Engineer: The target is a NUDIX hydrolase from the Parcubacteria group.

Target sequence: MSAIVVKAMLIVRNGEKLLFSRGFDEVKNQGFLRPLGGHVEFGEKGEDTIRREMREELGCDTRNLRFSETLENIFTYRGKRNHEIILVYESELSDKSFYTKDTFVFWEGKRKTEAGWFSKTDAEKEKIPIYPPFKYF

Starting nanobody, numbered sequentially along its chain: QVQLVESGGGLVRPGGSLRLSCAASGSTVDIAAMGWYRQAPGKQRELVARITIGGSTNYADSVKGRFTISRDNAKNAVYLQMNSLKPEDTAVYYCNALTSRGPLGDYWGQGTQVTVSS

Co-folded model of the target and the binder:
């Protein structure tokens, strides 16, 4: 049985670029970009989700973390319907070494994930969609 | 509520090797990352290497290819293998831990001296 889940996502700016991770939908044979973040756990506020996920994935704290807005996101991914409520946050990363890297990798559980900095133009040139739909740029 | 104890520092000649160890105790179930920072006299403390619970690593450019960080999650320990040591690596090395939950900020060890000298 499918459930509605709550996620938090983080917007991090580096000049005109934003931090995204790369995903892939094998059913659609399509790559995509998404912000970092994760599932809000029972008893956890969305801002604490962001802090926890960044600590676990990148090993650093966030600075100037603030709430932006809430999104509803209903979509199909890998052939399965998904229904999410997304709490959107913005912040800086406390470890400034990430801002000088073009790309870097991290582990989400057992999945090796690539992240990087993308401008609107970078995403357009690659013809890569950004999920969820949001006014990123 | 996390205590960190470093060991393995010492005096070594240029080109030599040392292995630093750091053991975490206390409320360790939520440790998300561990790593090493160093501070030379008159300089700011700088990141040397960090490893997350999932295995993601980050190294300072000055140590890439010479230092290797590893983690034993079962023992809540982190190790720094330091090869091809240079006089510039002389510093106090501090173990650092970041928990997934709890207050903002890091936990720090007391430090262990590494001296690279002829």
């Amino acid at each position: 049985m499918s459930a509605i889940v709550v996620k938090a996502m983080l917007i991090v700016r580096n000049g005109e670029k934003l931090l995204f991770s790369r995903g892939f939908d094998e059913v659609k044979n399509q790559g995509f970009l998404r912000p970092l973040g994760g599932h809000v756990e029972f008893g956890e506020k969305g801002e604490d989700t962001i802090r926890r996920e960044m600590r676990e994935e990148l090993g650093c704290d966030t600075r100037n973390l603030r709430f932006s807005e809430t999104l509803e996101n209903i979509f199909t991914y890998r052939g399965k319907r998904n229904h999410e409520i997304i709490l959107v946050y913005e912040s800086e990363l406390s470890d400034k070494s990430f801002y000088t890297k073009d790309t870097f990798v991290f582990w989400e559980g057992k999945r090796k994930t690539e992240a990087g900095w993308f401008s609107k133009t970078d995403a357009e040139k690659e013809k890569i969609p950004i999920y969820p739909p949001f006014k990123y740029f | 509520q996390v205590q960190l104890v470093e060991s393995g520092g010492g005096l070594v000649r240029p080109g030599g090797s040392l292995r630093l160890s750091c053991a975490a105790s206390g409320s360790t179930v939520d440790i998300a990352a561990m790593g090493w920072y160093r501070q030379a006299p008159g300089k700011q403390r700088e990141l040397v290497a960090r490893i997350t619970i999932g295995g993601s690593t980050n190294y300072a450019d000055s140590v890439k290819g010479r230092f290797t960080i590893s983690r034993d999650n079962a023992k809540n320990a982190v190790y720094l293998q330091m090869n091809s040591l240079k006089p510039e690596d002389t510093a106090v090395y501090y173990c650092n831990a970041l928990t997934s939950r709890g207050p903002l900020g890091d936990y720090w060890g007391q430090g262990t001296q590494v001296t690279v000298s002829s």

Analyst: Every structure and every effect on binding here is predicted, not measured.

Engineer: A33->W with L104->A in the binder: good idea or bad idea for binding?

Analyst: Bad idea; predicted binding drops sharply. In the starting design, CDR1's A33 grazes target R55 and G59, and CDR3's L104 grazes target R51 and R55. The mutant has no reliable placement. Tryptophan may be too bulky here, but its effect cannot be separated from that of shortening the leucine.

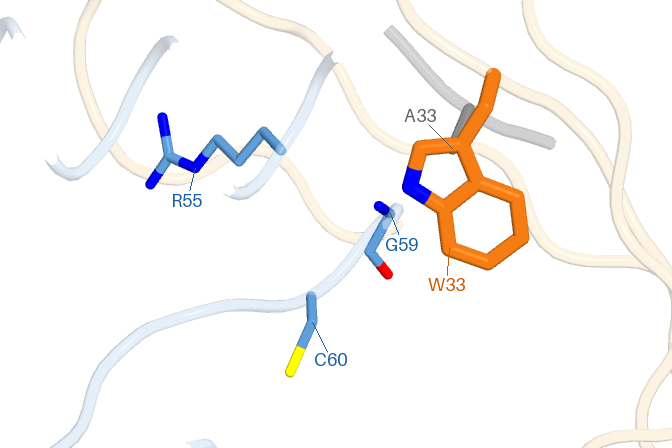
A33->W near target R55, G59 and C60, with the old side chain gray, the new one orange and target residues blue. Each close-up shows one of several predicted models, with close polar atoms joined by dashes; the text follows the consensus of the predictions, so the two can differ.

Engineer: How does T28->D affect recognition of the target?

Analyst: Predicted recognition improves. Neither threonine nor aspartate at this CDR1 position keeps a consistent contact with the target, so the contacts don't explain the gain. This mutant becomes the parent, the design on which further replacements are made.

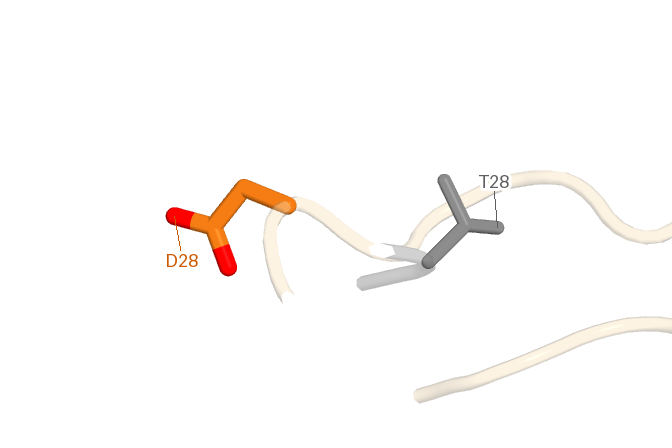
T28->D, with the old binder laid onto the new pose and no target residue close enough to draw.

Engineer: Following T99->D, how does the binder compare with the parent?

Analyst: It is predicted to bind far worse. The backbone of T99 in CDR3 hydrogen-bonds to target R55, whereas the mutant finds no dependable pose. Aspartate might seem a natural partner for arginine, but the existing bond uses the main chain. An added negative charge may be unwelcome on this largely acidic surface.

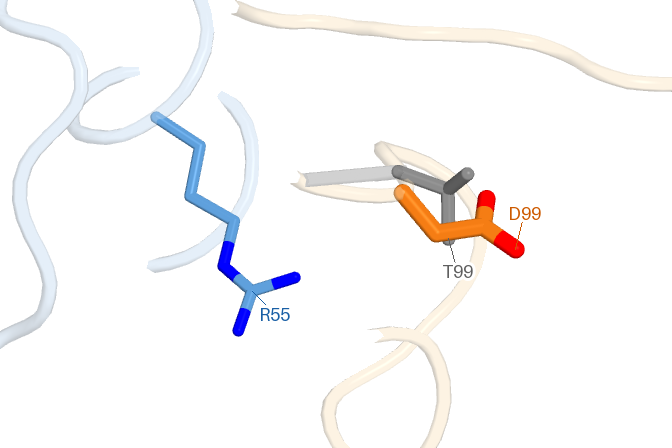
T99->D laid onto the parent's pose, beside target R55.

Engineer: Choose one label for L98->Q: beneficial, detrimental or neutral.

Analyst: Detrimental, and strongly so in the prediction. L98 in CDR3 rests against target R55, and with glutamine the binding arrangement becomes uncertain. Arginine's hydrocarbon stem offers a surface for nonpolar packing, which leucine probably uses better than a polar amide of similar size.

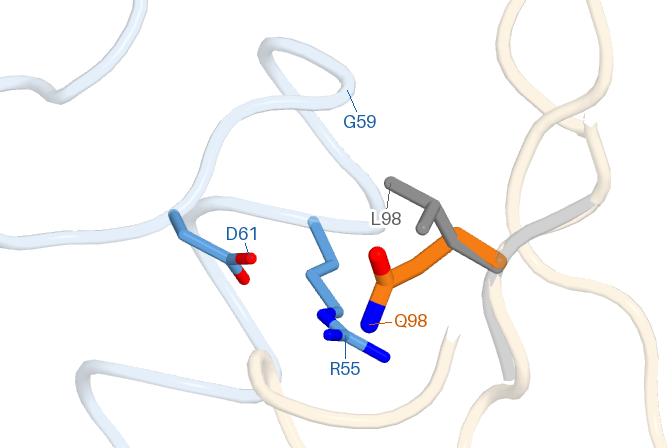
L98->Q laid onto the parent's pose, with target R55, G59 and D61.

Engineer: Is N58->K together with T99->G a good idea or a bad one?

Analyst: A bad one; modelled binding falls steeply. In the parent, CDR2's N58 hydrogen-bonds to target D95, S97 and K101, while the binder's T99 backbone holds target R55. The mutant cannot be placed with confidence. Lysine might be repelled by target K101, and glycine might loosen CDR3, but neither replacement is tested alone.

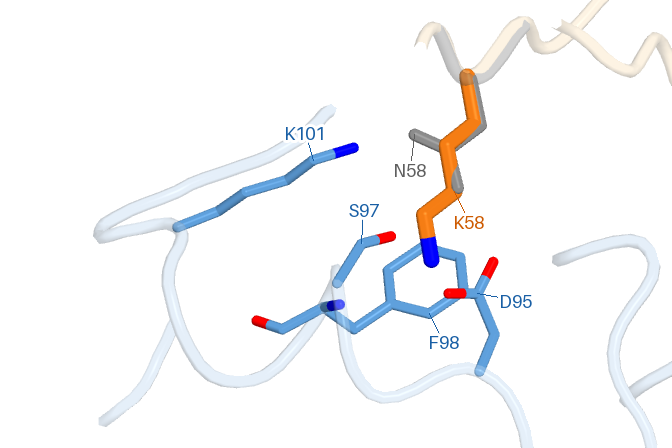
N58->K laid onto the parent's pose, with target D95, S97, F98 and K101.

Engineer: Help me understand what T52->S does to recognition.

Analyst: Predicted recognition suffers badly. T52 in CDR2 hydrogen-bonds to the backbone of target E56 and nestles against E56 and L58. With serine, no convincing complex emerges. Serine keeps the hydroxyl but lacks the methyl group, which suggests that the methyl supplies packing or holds the hydroxyl in position.

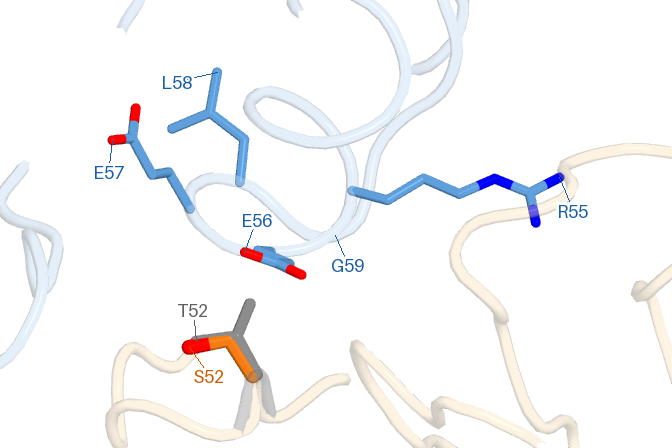
T52->S laid onto the parent's pose, along target R55 through G59.

Engineer: With G55->S and S100->A, how does binding compare with the parent's?

Analyst: It is predicted to be worse. Binder position 55 only brushes target W107, as glycine or serine. Binder S100 lies against target R52 and E56 and hydrogen-bonds to E56; alanine loses that bond and sits against target R52 and R55. The missing hydroxyl is a plausible cause, though G55->S could contribute.

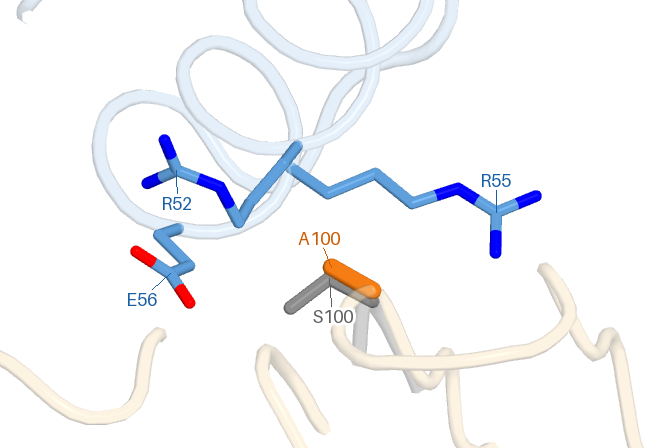
S100->A with target R52, R55 and E56.

Engineer: Beneficial, detrimental or neutral: A32->P with I53->S?

Analyst: Detrimental, by a wide computed margin. Binder A32 fits against target R55 and E56, and binder I53 lightly meets E56. The mutant's position on the target is unresolved. Proline could distort CDR1, and serine could remove useful nonpolar bulk from CDR2; either or both may matter.

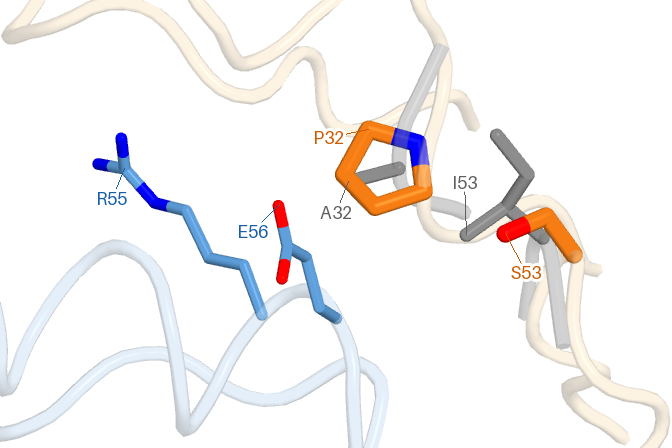
A32->P and I53->S with target R55 and E56.

Engineer: What about G55->M, good idea or bad?

Analyst: Neither, really. Predicted binding holds steady, and the parent stays. Like glycine, methionine only skims target W107. Elsewhere, binder A33 gains contact with target G59, and binder R101 a salt bridge to target E44. Binder T52 loses its packing against target L58, and binder T99 its backbone bond to target R55. These shifts may offset one another.

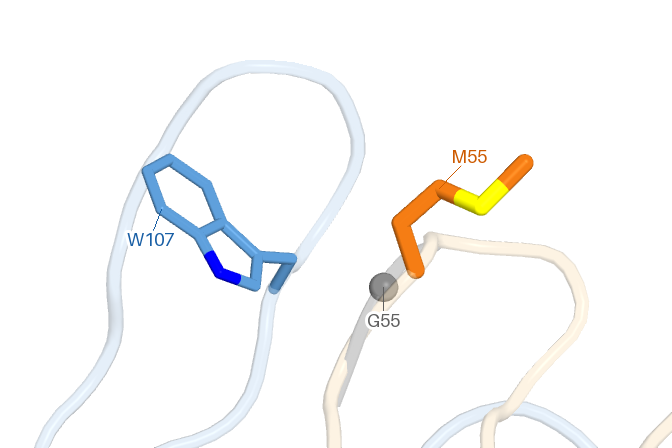
G55->M beside target W107.

Engineer: What happens to recognition with R101->I and L104->R?

Analyst: It suffers greatly in the prediction. The parent's R101 forms salt bridges with target E41 and E56, while lying against the like-charged R52. Its L104 leans on target R51 and R55. The mutant has no trustworthy pose. Removing salt bridges and putting an arginine beside other arginines both look costly, but their shares are unknown.

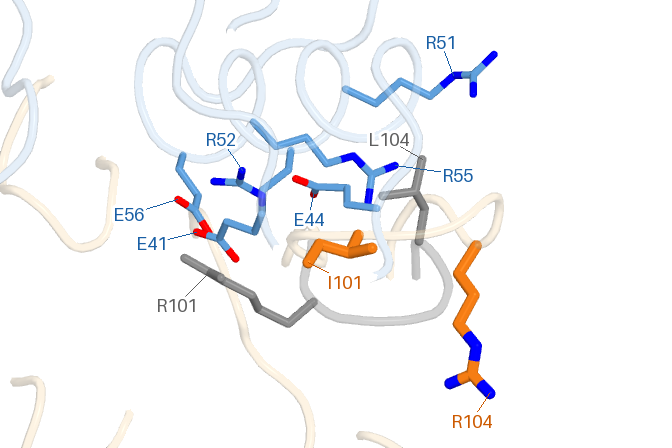
R101->I and L104->R laid onto the parent's pose, with target E41, E44, R51, R52, R55 and E56.

Engineer: Following N58->F and G102->R, how does the mutant compare with the parent?

Analyst: It is predicted to bind better and becomes the new parent. Binder position 58 trades hydrogen bonds to target D95, S97 and K101 for hydrophobic contact with target L58 and F98. In CDR3, G102 has no lasting contact, whereas arginine reaches target D48 and forms a salt bridge. Both changes make chemical sense, and the credit belongs to the pair.

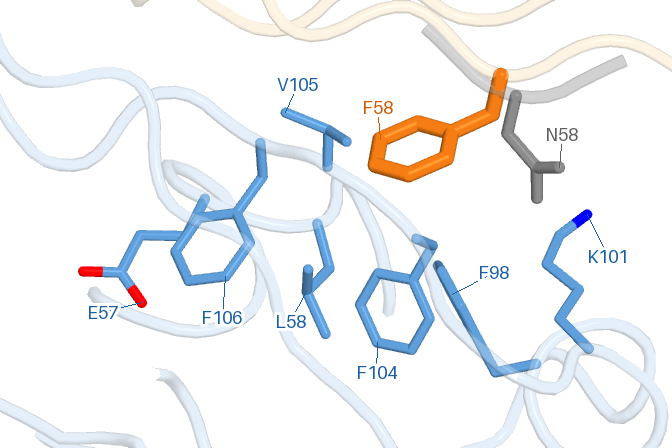
N58->F among target residues including L58, F98, K101 and F106.

Engineer: Which label fits S56->D with F58->L: beneficial, detrimental or neutral?

Analyst: Detrimental, with a large predicted loss. Binder S56 hydrogen-bonds to the backbone of target E57 and W107 and touches F106, while binder F58 sits against target L58 and F98. The mutant's contacts are too uncertain to read. Aspartate may be costly to bury there, and leucine may fill the hydrophobic patch less well than a ring.

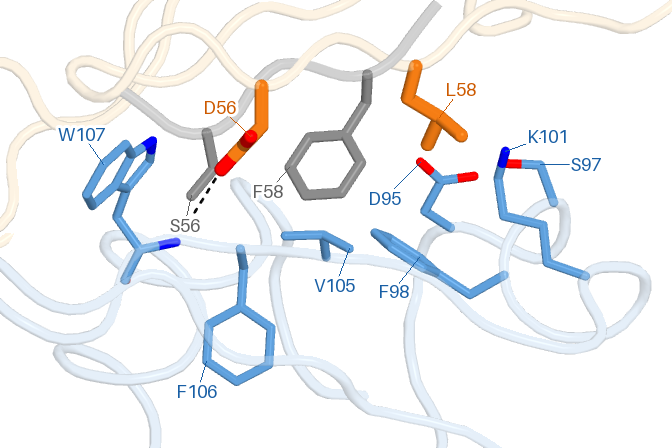
S56->D and F58->L with target residues including D95, F98, F106 and W107.

Engineer: S100->A plus R102->D: good idea or bad idea?

Analyst: Bad idea; expected affinity plunges. In the parent, S100 hydrogen-bonds to target E56 and R102 pairs with target D48. No reliable arrangement appears for the mutant. Alanine again removes the hydroxyl, and aspartate would face another acid, so the charge reversal may compound the loss.

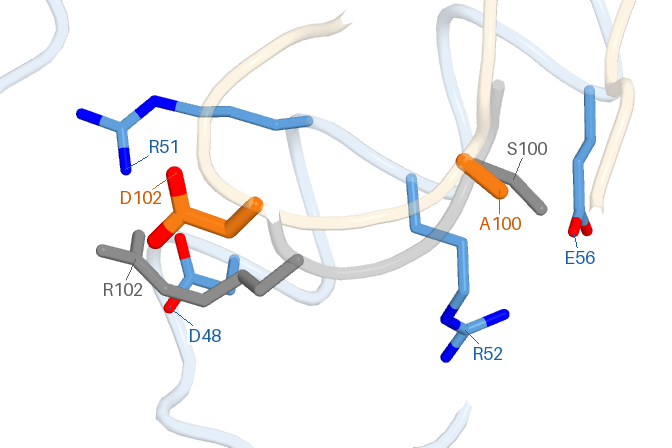
S100->A and R102->D laid onto the parent's pose, with target D48, R51, R52 and E56.

Engineer: How well does the binder recognise the target after S56->G and L104->I?

Analyst: Predicted recognition looks essentially the same, so the parent is kept. Glycine gives up serine's bonds to the target backbone and its contact with target F106, just grazing W107. Isoleucine only brushes target R55, where leucine rests against R51 and R55. Binder R101 gains a salt bridge to target E56, which may compensate. Neither original side chain seems indispensable.

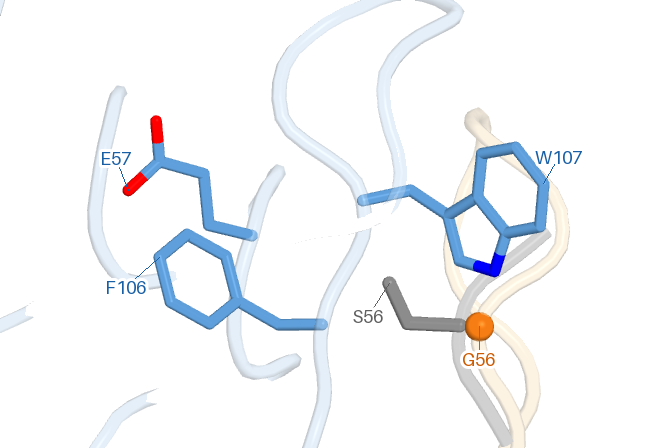
S56->G with target E57, F106 and W107.

Engineer: With T99->F and L104->Q, how does binding compare with the parent's?

Analyst: It is predicted to be better, and both replacements are kept. Binder F99 retains the backbone bond to target R55, while Q104 gives up leucine's contacts with target R51 and R55. Binder L98 gains contact with target C60, and binder R101 a salt bridge to target E44. A backbone bond to target R55 appears at binder S100 and disappears at G105. CDR3 may be settling into a better fit, though neither replacement can be credited alone.

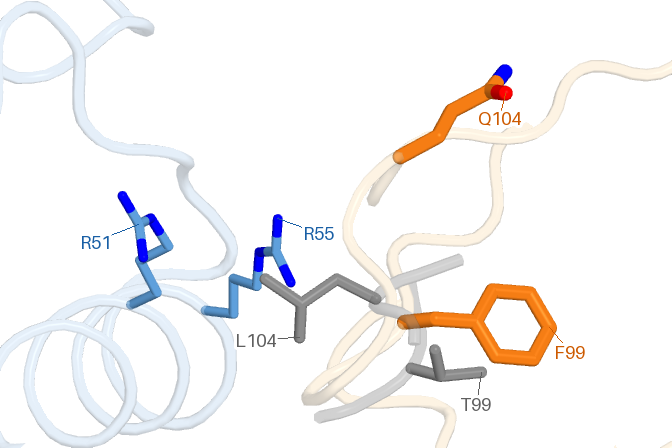
T99->F and L104->Q with target R51 and R55.

Engineer: Which design is best overall?

Analyst: The one carrying T28->D, N58->F, T99->F, G102->R and L104->Q. It is predicted to bind far better than the start, with a confidently modelled interface.

Its sequence is: QVQLVESGGGLVRPGGSLRLSCAASGSDVDIAAMGWYRQAPGKQRELVARITIGGSTFYADSVKGRFTISRDNAKNAVYLQMNSLKPEDTAVYYCNALFSRRPQGDYWGQGTQVTVSS

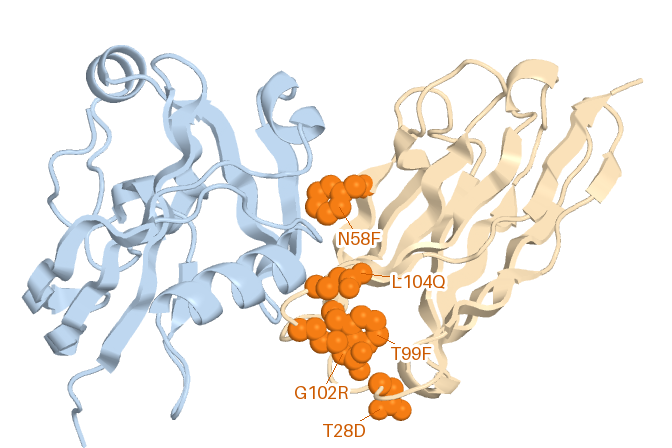
The final complex, with the target pale blue, the binder pale orange and side chains that differ from the start as orange spheres.

Engineer: So what does this target want from a binder?

Analyst: The predictions favor a close fit around target R55 through C60. On the binder, that means a small alanine at 32, threonine at 52, nonpolar leucine at 98, a hydroxyl at 100 for target E56, and a CDR3 backbone able to bond to target R55.

Around that core, they favor an aromatic ring at binder 58 against target L58 and F98, and arginines facing acids: binder R50 with target D95, and binder R101 with target E41 and E44. Binder R102 also belongs to the best design, though there it bonds through its backbone to target R55 and no longer pairs with D48. Aspartate at binder 28 is favored without a visible contact, while positions 55, 56 and 104 allow some variation.

The predictions most clearly disfavor trimming binder T52 to serine, making L98 polar, or putting an acid at 99. More tentatively, since the evidence comes from paired replacements, they argue against proline or bulk at binder 32 and 33, positive charge at 58 or 104, negative charge at 56 or 102, and losing the charge at 101.